# Substitutions in a minibinder against a YbjN domain

The target is a YbjN domain-containing protein from Corynebacterium.

Target sequence: MQDCPELHPEIARLNGLLPDADAPAMFLTKEATPYVTPARVADFFTGIGLVDVPVRGHRVHVADHGVPVDLTVTDEYLVYELIMEAPNAQIERASDNPYITAILDDGKLIVRTAALIGAGMTDEQLNQFLNLSITQTREAMRIILG

Starting binder: SIMEKVIDYLEELGLSYEIEPVNGNIVIVAVYNNAIIVVVYLYEDGEVTFTLYVSNPDKEEDLKLARKIYKKLPELQEEHEKLMKKLKLKR

A model of the two together, with the target as the first chain:
């Protein structure tokens, strides 16, 4: 683990310096970044045209073109997991992709992305995470399965 | 600037980063140990957002560092906004 010295940088919001910009949408607070909930996550998927996106507790279940995806929404992180039976998966092929973790457990391939959500997310941040998760897990799966 | 302060912090942590212009916005993507990704969005209107990815949240060492970064980046922004308000009041 790398030792992290105490940081002294200044923070600049360039457009917050302009005249009459005292109340810009530049503050990162809970009021500016709504909590990420399972319902919000499910709304993304129905918004891109999926029908029947079940929410069960902290979980959202999706079939992405026939491939099961489980999302777990905790207070702290959102996890996106693409899951399939692939006992011969060569997970090392995707080991240099920093967005994903690939796990082969008892013949089951899991391709996972995750983000910290404890301070909430704007709709744009959430959409970017979910879109990246879809594309990166599909690409990693393609590489792993050859 | 906030961009410079964010970059200084990422460099102190030893993260590799790239800066990409996207439709008039600036995106900084920083990577640590092939496991943590920090995405900083600098918008034309001066808005700054941070997204932090952790490829494996079950790996406690990675998650611990990710939490540290996740807490620090908003603090940098808040400190800067406070400073900018003081400069504005001096006008």
């Amino acid at each position: 683990m790398q030792d992290c010295p105490e940081l002294h940088p200044e923070i600049a919001r360039l457009n917050g310096l302009l005249p009459d910009a005292d109340a810009p949408a530049m503050f990162l607070t809970k009021e500016a970044t709504p909590y990420v909930t399972p319902a919000r996550v499910a709304d993304f998927f129905t918004g891109i045209g999926l029908v029947d996106v079940p929410v069960r507790g902290h979980r959202v279940h999706v079939a992405d073109h026939g491939v099961p995806v489980d999302l777990t929404v905790t207070d702290e992180y959102l996890v996106y997991e693409l899951i399939m039976e692939a006992p011969n998966a060569q997970i090392e092929r995707a080991s240099d992709n920093p967005y994903i973790t690939a796990i082969l457990d008892d013949g089951k391939l899991i391709v996972r992305t995750a983000a910290l959500i404890g301070a909430g997310m704007t709709d744009e941040q959430l959409n970017q995470f979910l879109n990246l998760s879809i594309t990166q897990t599909r690409e990693a799966m393609r590489i792993i399965l050859g | 600037s906030i961009m410079e302060k964010v970059i200084d912090y990422l460099e102190e942590l030893g993260l590799s980063y790239e800066i990409e212009p996207v439709n008039g916005n600036i995106v900084i993507v920083a990577v640590y140990n092939n496991a943590i990704i920090v995405v900083v969005y600098l918008y034309e209107d001066g808005e700054v957002t941070f997204t932090l990815y952790v490829s494996n949240p079950d790996k406690e060492e990675d998650l611990k560092l990710a939490r540290k970064i996740y807490k620090k980046l908003p603090e940098l922004q808040e400190e800067h906004e406070k400073l900018m308000k003081k400069l504005k009041l001096k006008r």

All structures and binding outcomes here are computed predictions, not measurements.

## Helix 2 and the binder's sheet

Step 1 makes E81R in helix 2, where the binder's Glu81 has no steady target contact. Would one anticipate weaker binding than for the parent, the best design so far?

Prediction: No, comparable binding. The pose shifts and Arg81 only grazes target Lys30, probably too lightly to matter. The starting design remains the parent.

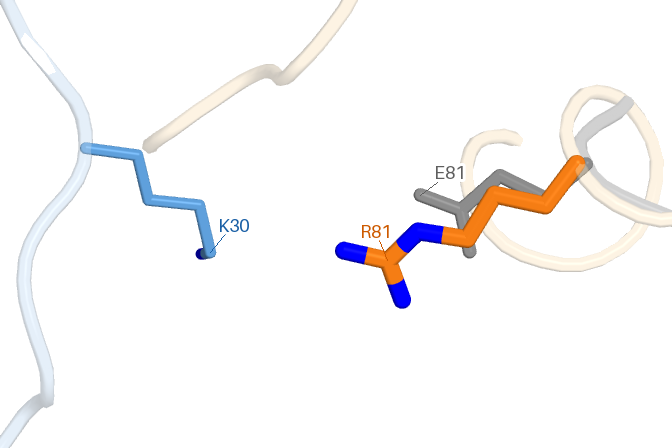
E81R near target Lys30, with the old side chain gray, the new one orange and target residues blue. Dashes in these pictures mark polar contacts in a single prediction; the text goes by what most predictions agree on, which may be fewer bonds.

For step 2, consider Y43K in strand 3, where Tyr43 hydrogen-bonds to and rests against target Glu124. Does it raise, lower or preserve binding?

Prediction: Preserves it, and the parent stays. In a shifted pose, Lys43 forms a salt bridge with Glu124, apparently an even trade.

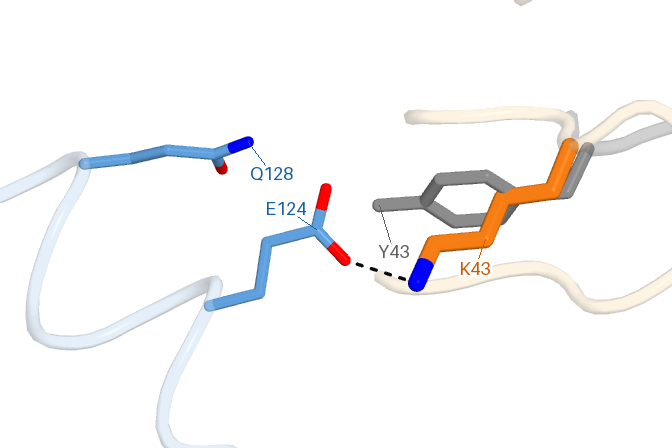
Y43K beside target Glu124 and Gln128.

Step 3 pairs D8E, at a helix 1 position without steady contact, with L52I in strand 4. Leu52 lies against target Leu116, and their backbones hydrogen-bond. Is the binder stickier?

Prediction: No, about equally sticky, so neither substitution is kept. The pose moves, but Ile52 retains both interactions, plausibly because it matches leucine in size and hydrophobicity. Glu8 stays unengaged.

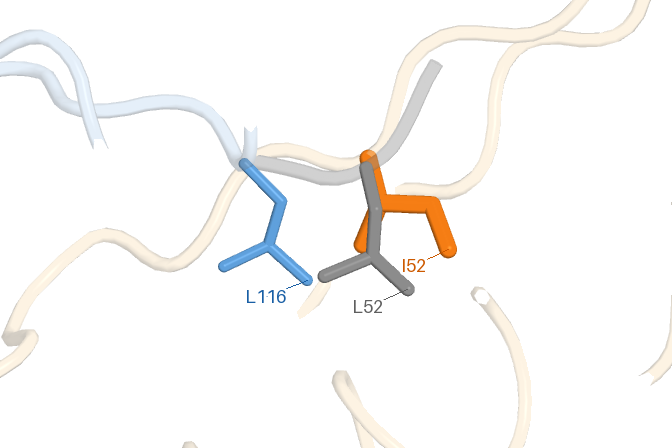
L52I against target Leu116.

Step 4 combines T49L in strand 4 with Q77K in helix 2. Thr49 brushes target Gln125, while Gln77 has no steady partner. Does the pair help, hurt or make no difference?

Prediction: It helps, and both enter the parent. Leu49 lightly touches target Thr122 and Gln125, and Lys77 remains free. A shifted pose brings binder Val39 and Tyr53 against target Leu17, although binder Asn56 loses its backbone hydrogen bond to target Thr101. The new packing may explain the gain, but neither substitution can be credited alone.

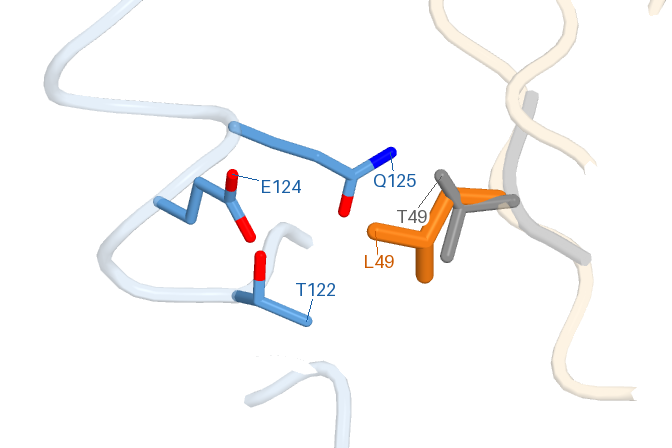
T49L near target Thr122, Glu124 and Gln125.

## The sheet and its flanking contacts

Step 5 makes E20T in strand 1 and S55A in the loop after strand 4. Glu20 leans on target Leu18; Ser55 touches target Ile100 and hydrogen-bonds to Thr101. Does the variant hold on more tightly?

Prediction: Seemingly not; its grip stays similar, and the parent stands. Thr20 and Ala55 keep the packing, but the bonds to Thr101 disappear, suggesting that they contribute little.

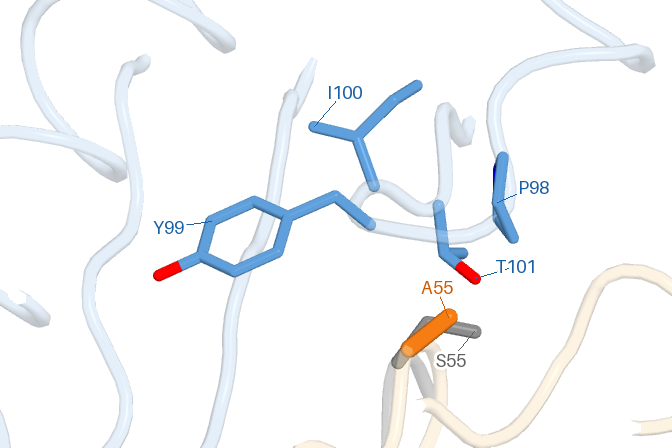
S55A beside target Pro98, Tyr99, Ile100 and Thr101.

Step 6 joins L49I to R67V in helix 2. Leu49 skims target Thr122 and Gln125, and Arg67 forms a salt bridge with target Glu76. Is the variant better, worse or tied?

Prediction: Worse, so both are dropped. The pose shifts and Ile49 settles against Gln125, but Val67 merely grazes target Leu116. The lost salt bridge is a likely cause, though it is not tested alone.

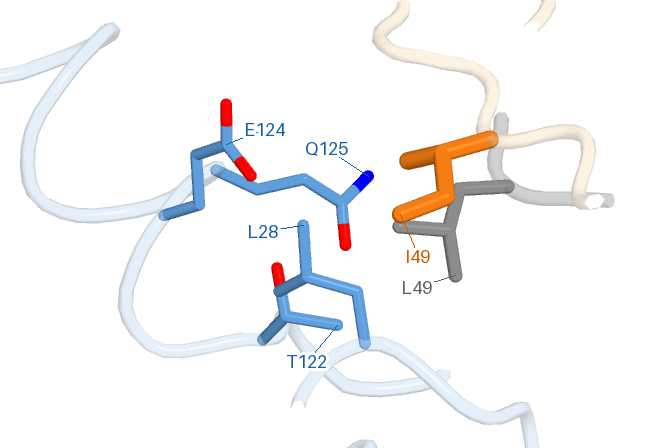
L49I among target Leu28, Thr122, Glu124 and Gln125.

Step 7 makes Y41R in strand 3 and A66E in helix 2. Tyr41 lies across target Leu17, Leu18 and Pro19, hydrogen-bonding to Gln128 and the Leu17 backbone; Ala66 brushes target Leu116. Would one anticipate weaker binding?

Prediction: Yes, far weaker, and the parent stays. Arg41 finds no steady contact, Glu66 still only brushes Leu116, and packing against target Asp96 and Pro98 thins. Losing the aromatic ring may be responsible, as may placing a charge beside a leucine.

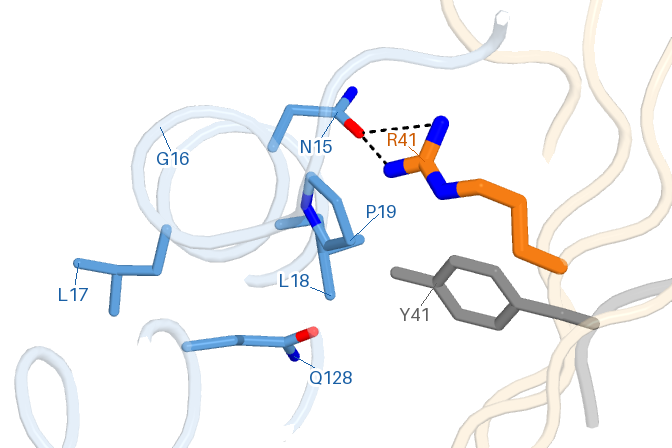
Y41R near target Leu17, Leu18, Pro19 and Gln128.

## Strand 4 and the adjoining loop

For step 8, consider L52A, which trims the leucine resting on target Leu116. Does it raise, lower or preserve binding?

Prediction: Lowers it, so leucine stays. Ala52 keeps the backbone bond and still touches Leu116, but a methyl group presumably buries less hydrophobic surface.

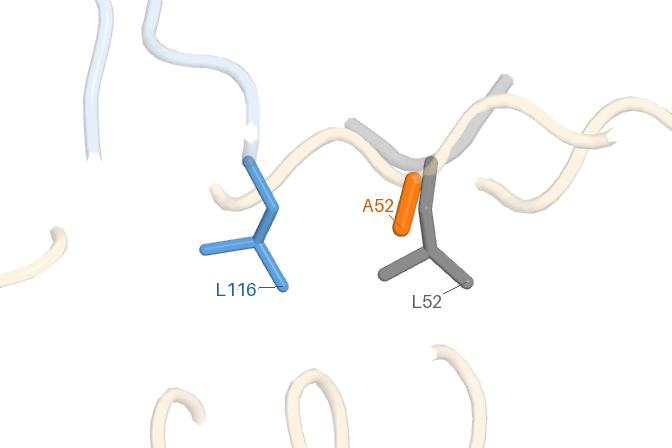
L52A against target Leu116.

Step 9 makes T51D in strand 4, where Thr51 only skims target Met121 and Gln125. Is it helpful, harmful or neutral?

Prediction: Helpful, and Asp51 joins the parent. It sits against Gln125 and hydrogen-bonds to it, while binder Tyr53 gains target Ala115 and loses Leu17. A short carboxylate probably suits the glutamine's amide.

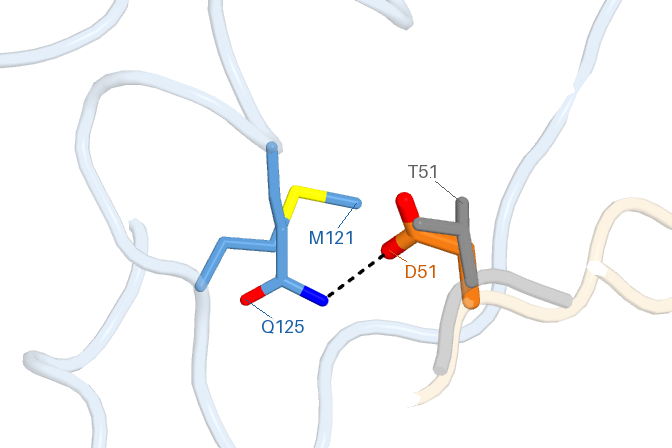
T51D beside target Met121 and Gln125.

Step 10 makes V54R in strand 4. Val54 pairs its backbone with target Ala114 and touches Leu116. Does the variant hold on more tightly?

Prediction: Seemingly not; its grip loosens greatly, and valine stays. Arg54 keeps the backbone bond but loses Leu116, and binder Asn56 loses its hydrogen bond to target Arg112. A long cation likely fits poorly at a hydrophobic spot near another arginine.

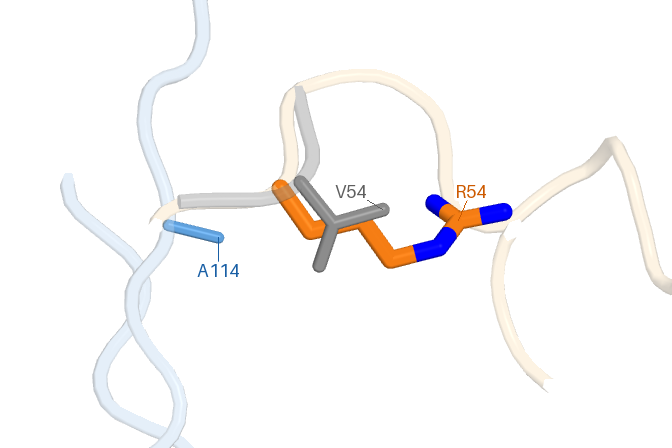
V54R beside target Ala114.

Step 11 makes L52F, putting a ring where leucine meets target Leu116. Better, worse or a tie?

Prediction: Far worse, and it is discarded. Phe52 retains leucine's contacts, but binder Tyr70 loses its hydrogen bond to the Leu116 backbone. The ring may crowd this junction.

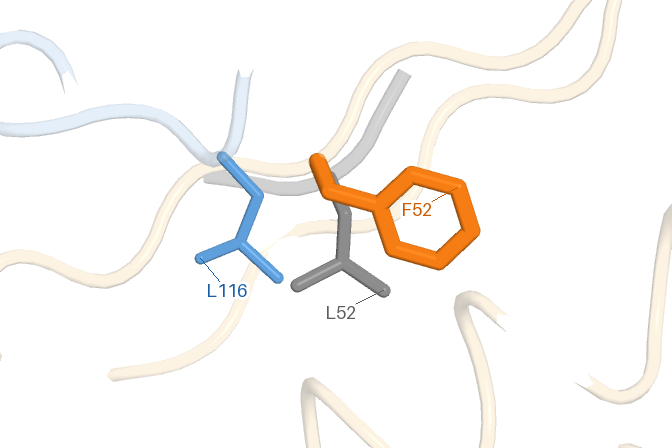
L52F against target Leu116.

Step 12 combines D51Q and L52Q, replacing the aspartate bonded to target Gln125 and the leucine on target Leu116. Which tag fits: better, worse or tie?

Prediction: Worse by a wide margin, leaving the parent unchanged. In a shifted pose, Gln51 bonds to the backbone of Gln125, and Gln52 keeps both Leu116 interactions. A polar amide against leucine may be costly, though the two effects cannot be separated.

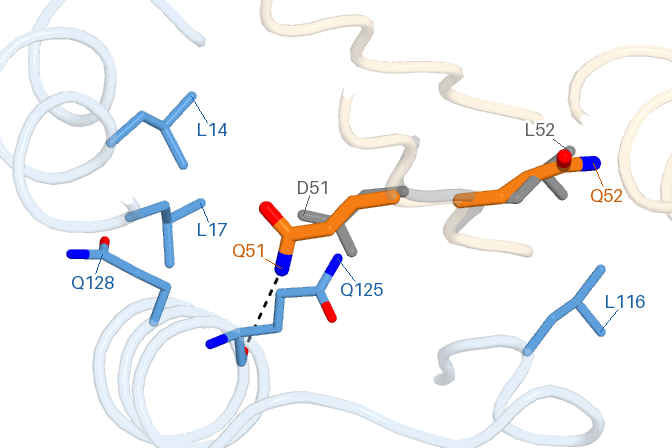
D51Q and L52Q with target Leu116, Gln125 and Gln128.

Step 13 pairs L52Q with Y53R. Leu52 contacts target Leu116, and Tyr53 nestles among target Tyr99, Ala115, Phe129 and Leu132. Would one anticipate weaker binding?

Prediction: Yes, much weaker, and neither is kept. No reliable pose emerges, so the new contacts are unknown. Putting polar groups at two hydrophobic sites is a plausible cause.

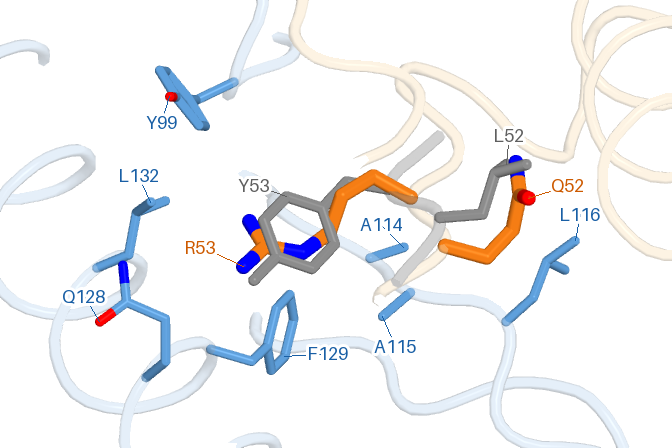
L52Q and Y53R overlaid on the parent's pose, near target Tyr99, Leu116, Phe129 and Leu132.

For step 14, consider D51L, which replaces the aspartate hydrogen-bonded to target Gln125. Is binding raised, lowered or preserved?

Prediction: Sharply lowered, so aspartate stays. Leu51 leans on target Gln128 instead, and binder Tyr53 loses target Ala115. Leucine's side chain cannot hydrogen-bond, which probably matters between these glutamines.

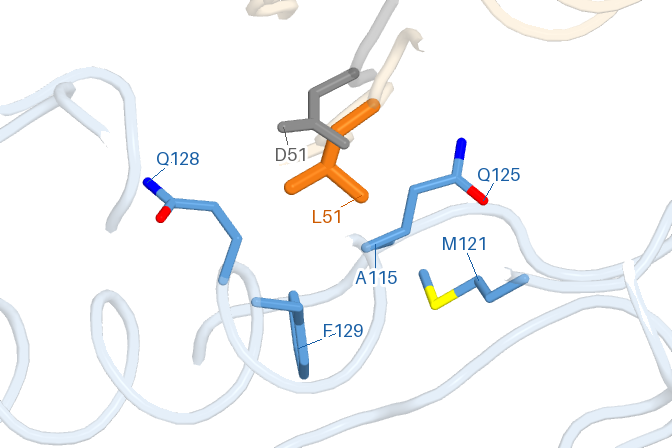
D51L among target Ala115, Met121, Gln125, Gln128 and Phe129.

Step 15 makes L52G and the loop substitution N56M. Leu52 rests on target Leu116; Asn56 touches target Thr101 and hydrogen-bonds to Arg112. Do they make the binder stickier?

Prediction: No, far less sticky, and the parent stands. The variant cannot be placed with confidence. Glycine may loosen the strand, and methionine may forfeit the bond to Arg112.

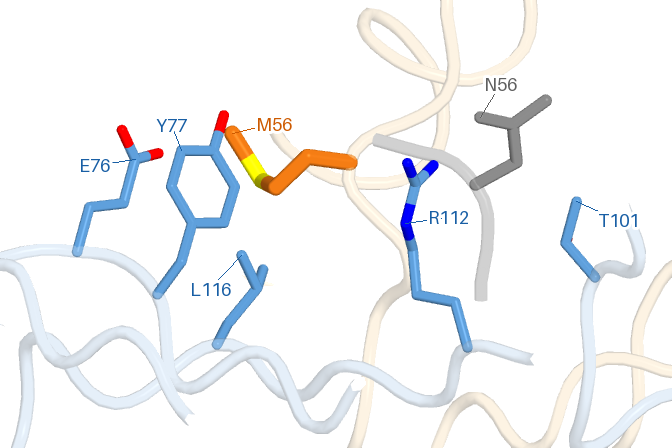
N56M overlaid on the parent's pose, near target Tyr77, Thr101 and Arg112.

Step 16 combines L52Y and S55L. Leu52 meets target Leu116, while Ser55 contacts target Ile100 and bonds to Thr101. How does the pair rate: helps, hurts or neutral?

Prediction: Hurts severely, and both are dropped. No dependable pose is available to explain why. Tyrosine may crowd position 52 as phenylalanine seems to, but Leu55 could also contribute.

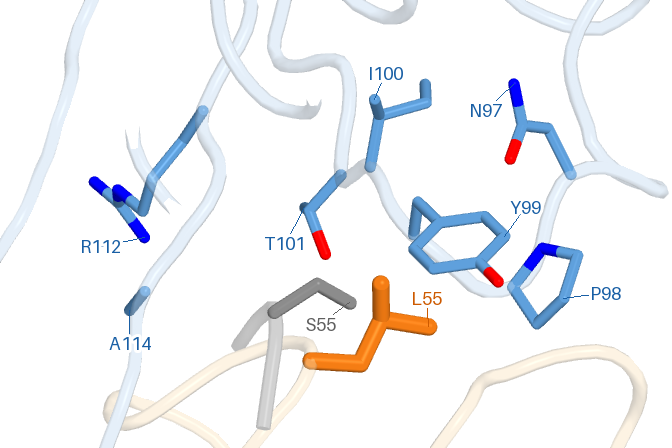
S55L overlaid on the parent's pose, near target Tyr99, Ile100 and Thr101.

Step 17 makes L52V, at the contact with target Leu116, and L65K, at a helix 2 position with no steady partner. Does the variant hold on more tightly?

Prediction: Seemingly yes, and both enter the parent. Val52 keeps the packing and backbone bond, and Lys65 stays unengaged. The pose shifts, and binder Ser55 loses its backbone bond to target Thr101. These contacts do not explain the gain. Valine's preference for strands might help, but neither substitution is isolated.

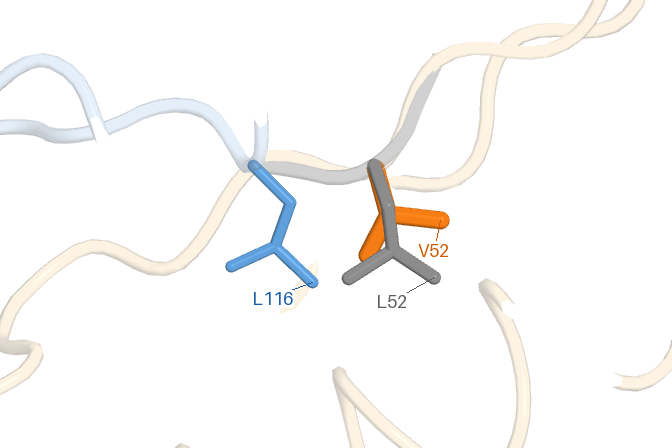
L52V against target Leu116.

Step 18 makes E47S and V52A in strand 4. Glu47 has no steady contact, and Val52 lies against target Leu116. Better, worse or a tie?

Prediction: Worse, so the parent stays. The pose shifts and Ser47 grazes target Lys30. Ala52 keeps its backbone bond but no longer packs against Leu116, a likely cause given step 8.

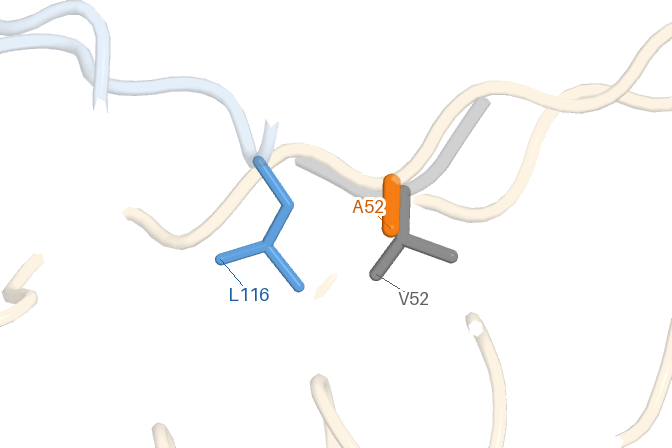
V52A beside target Leu116.

## The whole interface

The best design comes from step 17 and carries T49L, T51D, L52V, L65K and Q77K. It is predicted to bind far better than the starting binder, with a confidently modelled interface.

Final binder: SIMEKVIDYLEELGLSYEIEPVNGNIVIVAVYNNAIIVVVYLYEDGEVLFDVYVSNPDKEEDLKKARKIYKKLPELKEEHEKLMKKLKLKR

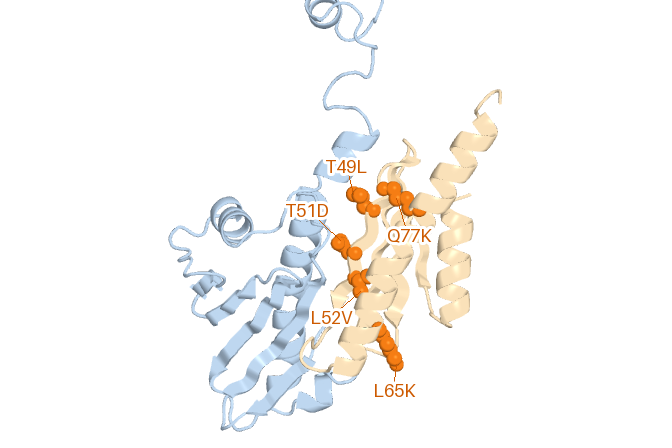
The final complex, with the target pale blue, the binder pale orange and side chains that differ from the start as orange spheres.

The predictions favor a binder strand that pairs its backbone with target Leu116 and Ala114 through positions 52 and 54. Position 52 suits a medium aliphatic side chain such as valine, leucine or isoleucine, and valine far outperforms arginine at 54. Between them, binder Tyr53 presents an aromatic ring to target Tyr99, Ala115 and Phe129. Position 51 favors a short hydrogen-bond acceptor, aspartate, facing target Gln125.

Around this strand, the best design keeps Asn56 and Asp58 on target Arg112, Arg67 on target Glu76, and Tyr70 on the target backbone at Leu116, Gly118 and Ala119, although none of these is tested alone.

The predictions argue against alanine or an aromatic ring at binder position 52, leucine at 51 and arginine at 54. Paired substitutions also caution, less conclusively, against glutamine or glycine at 52 and against giving up the binder's Tyr41, Tyr53 or Arg67.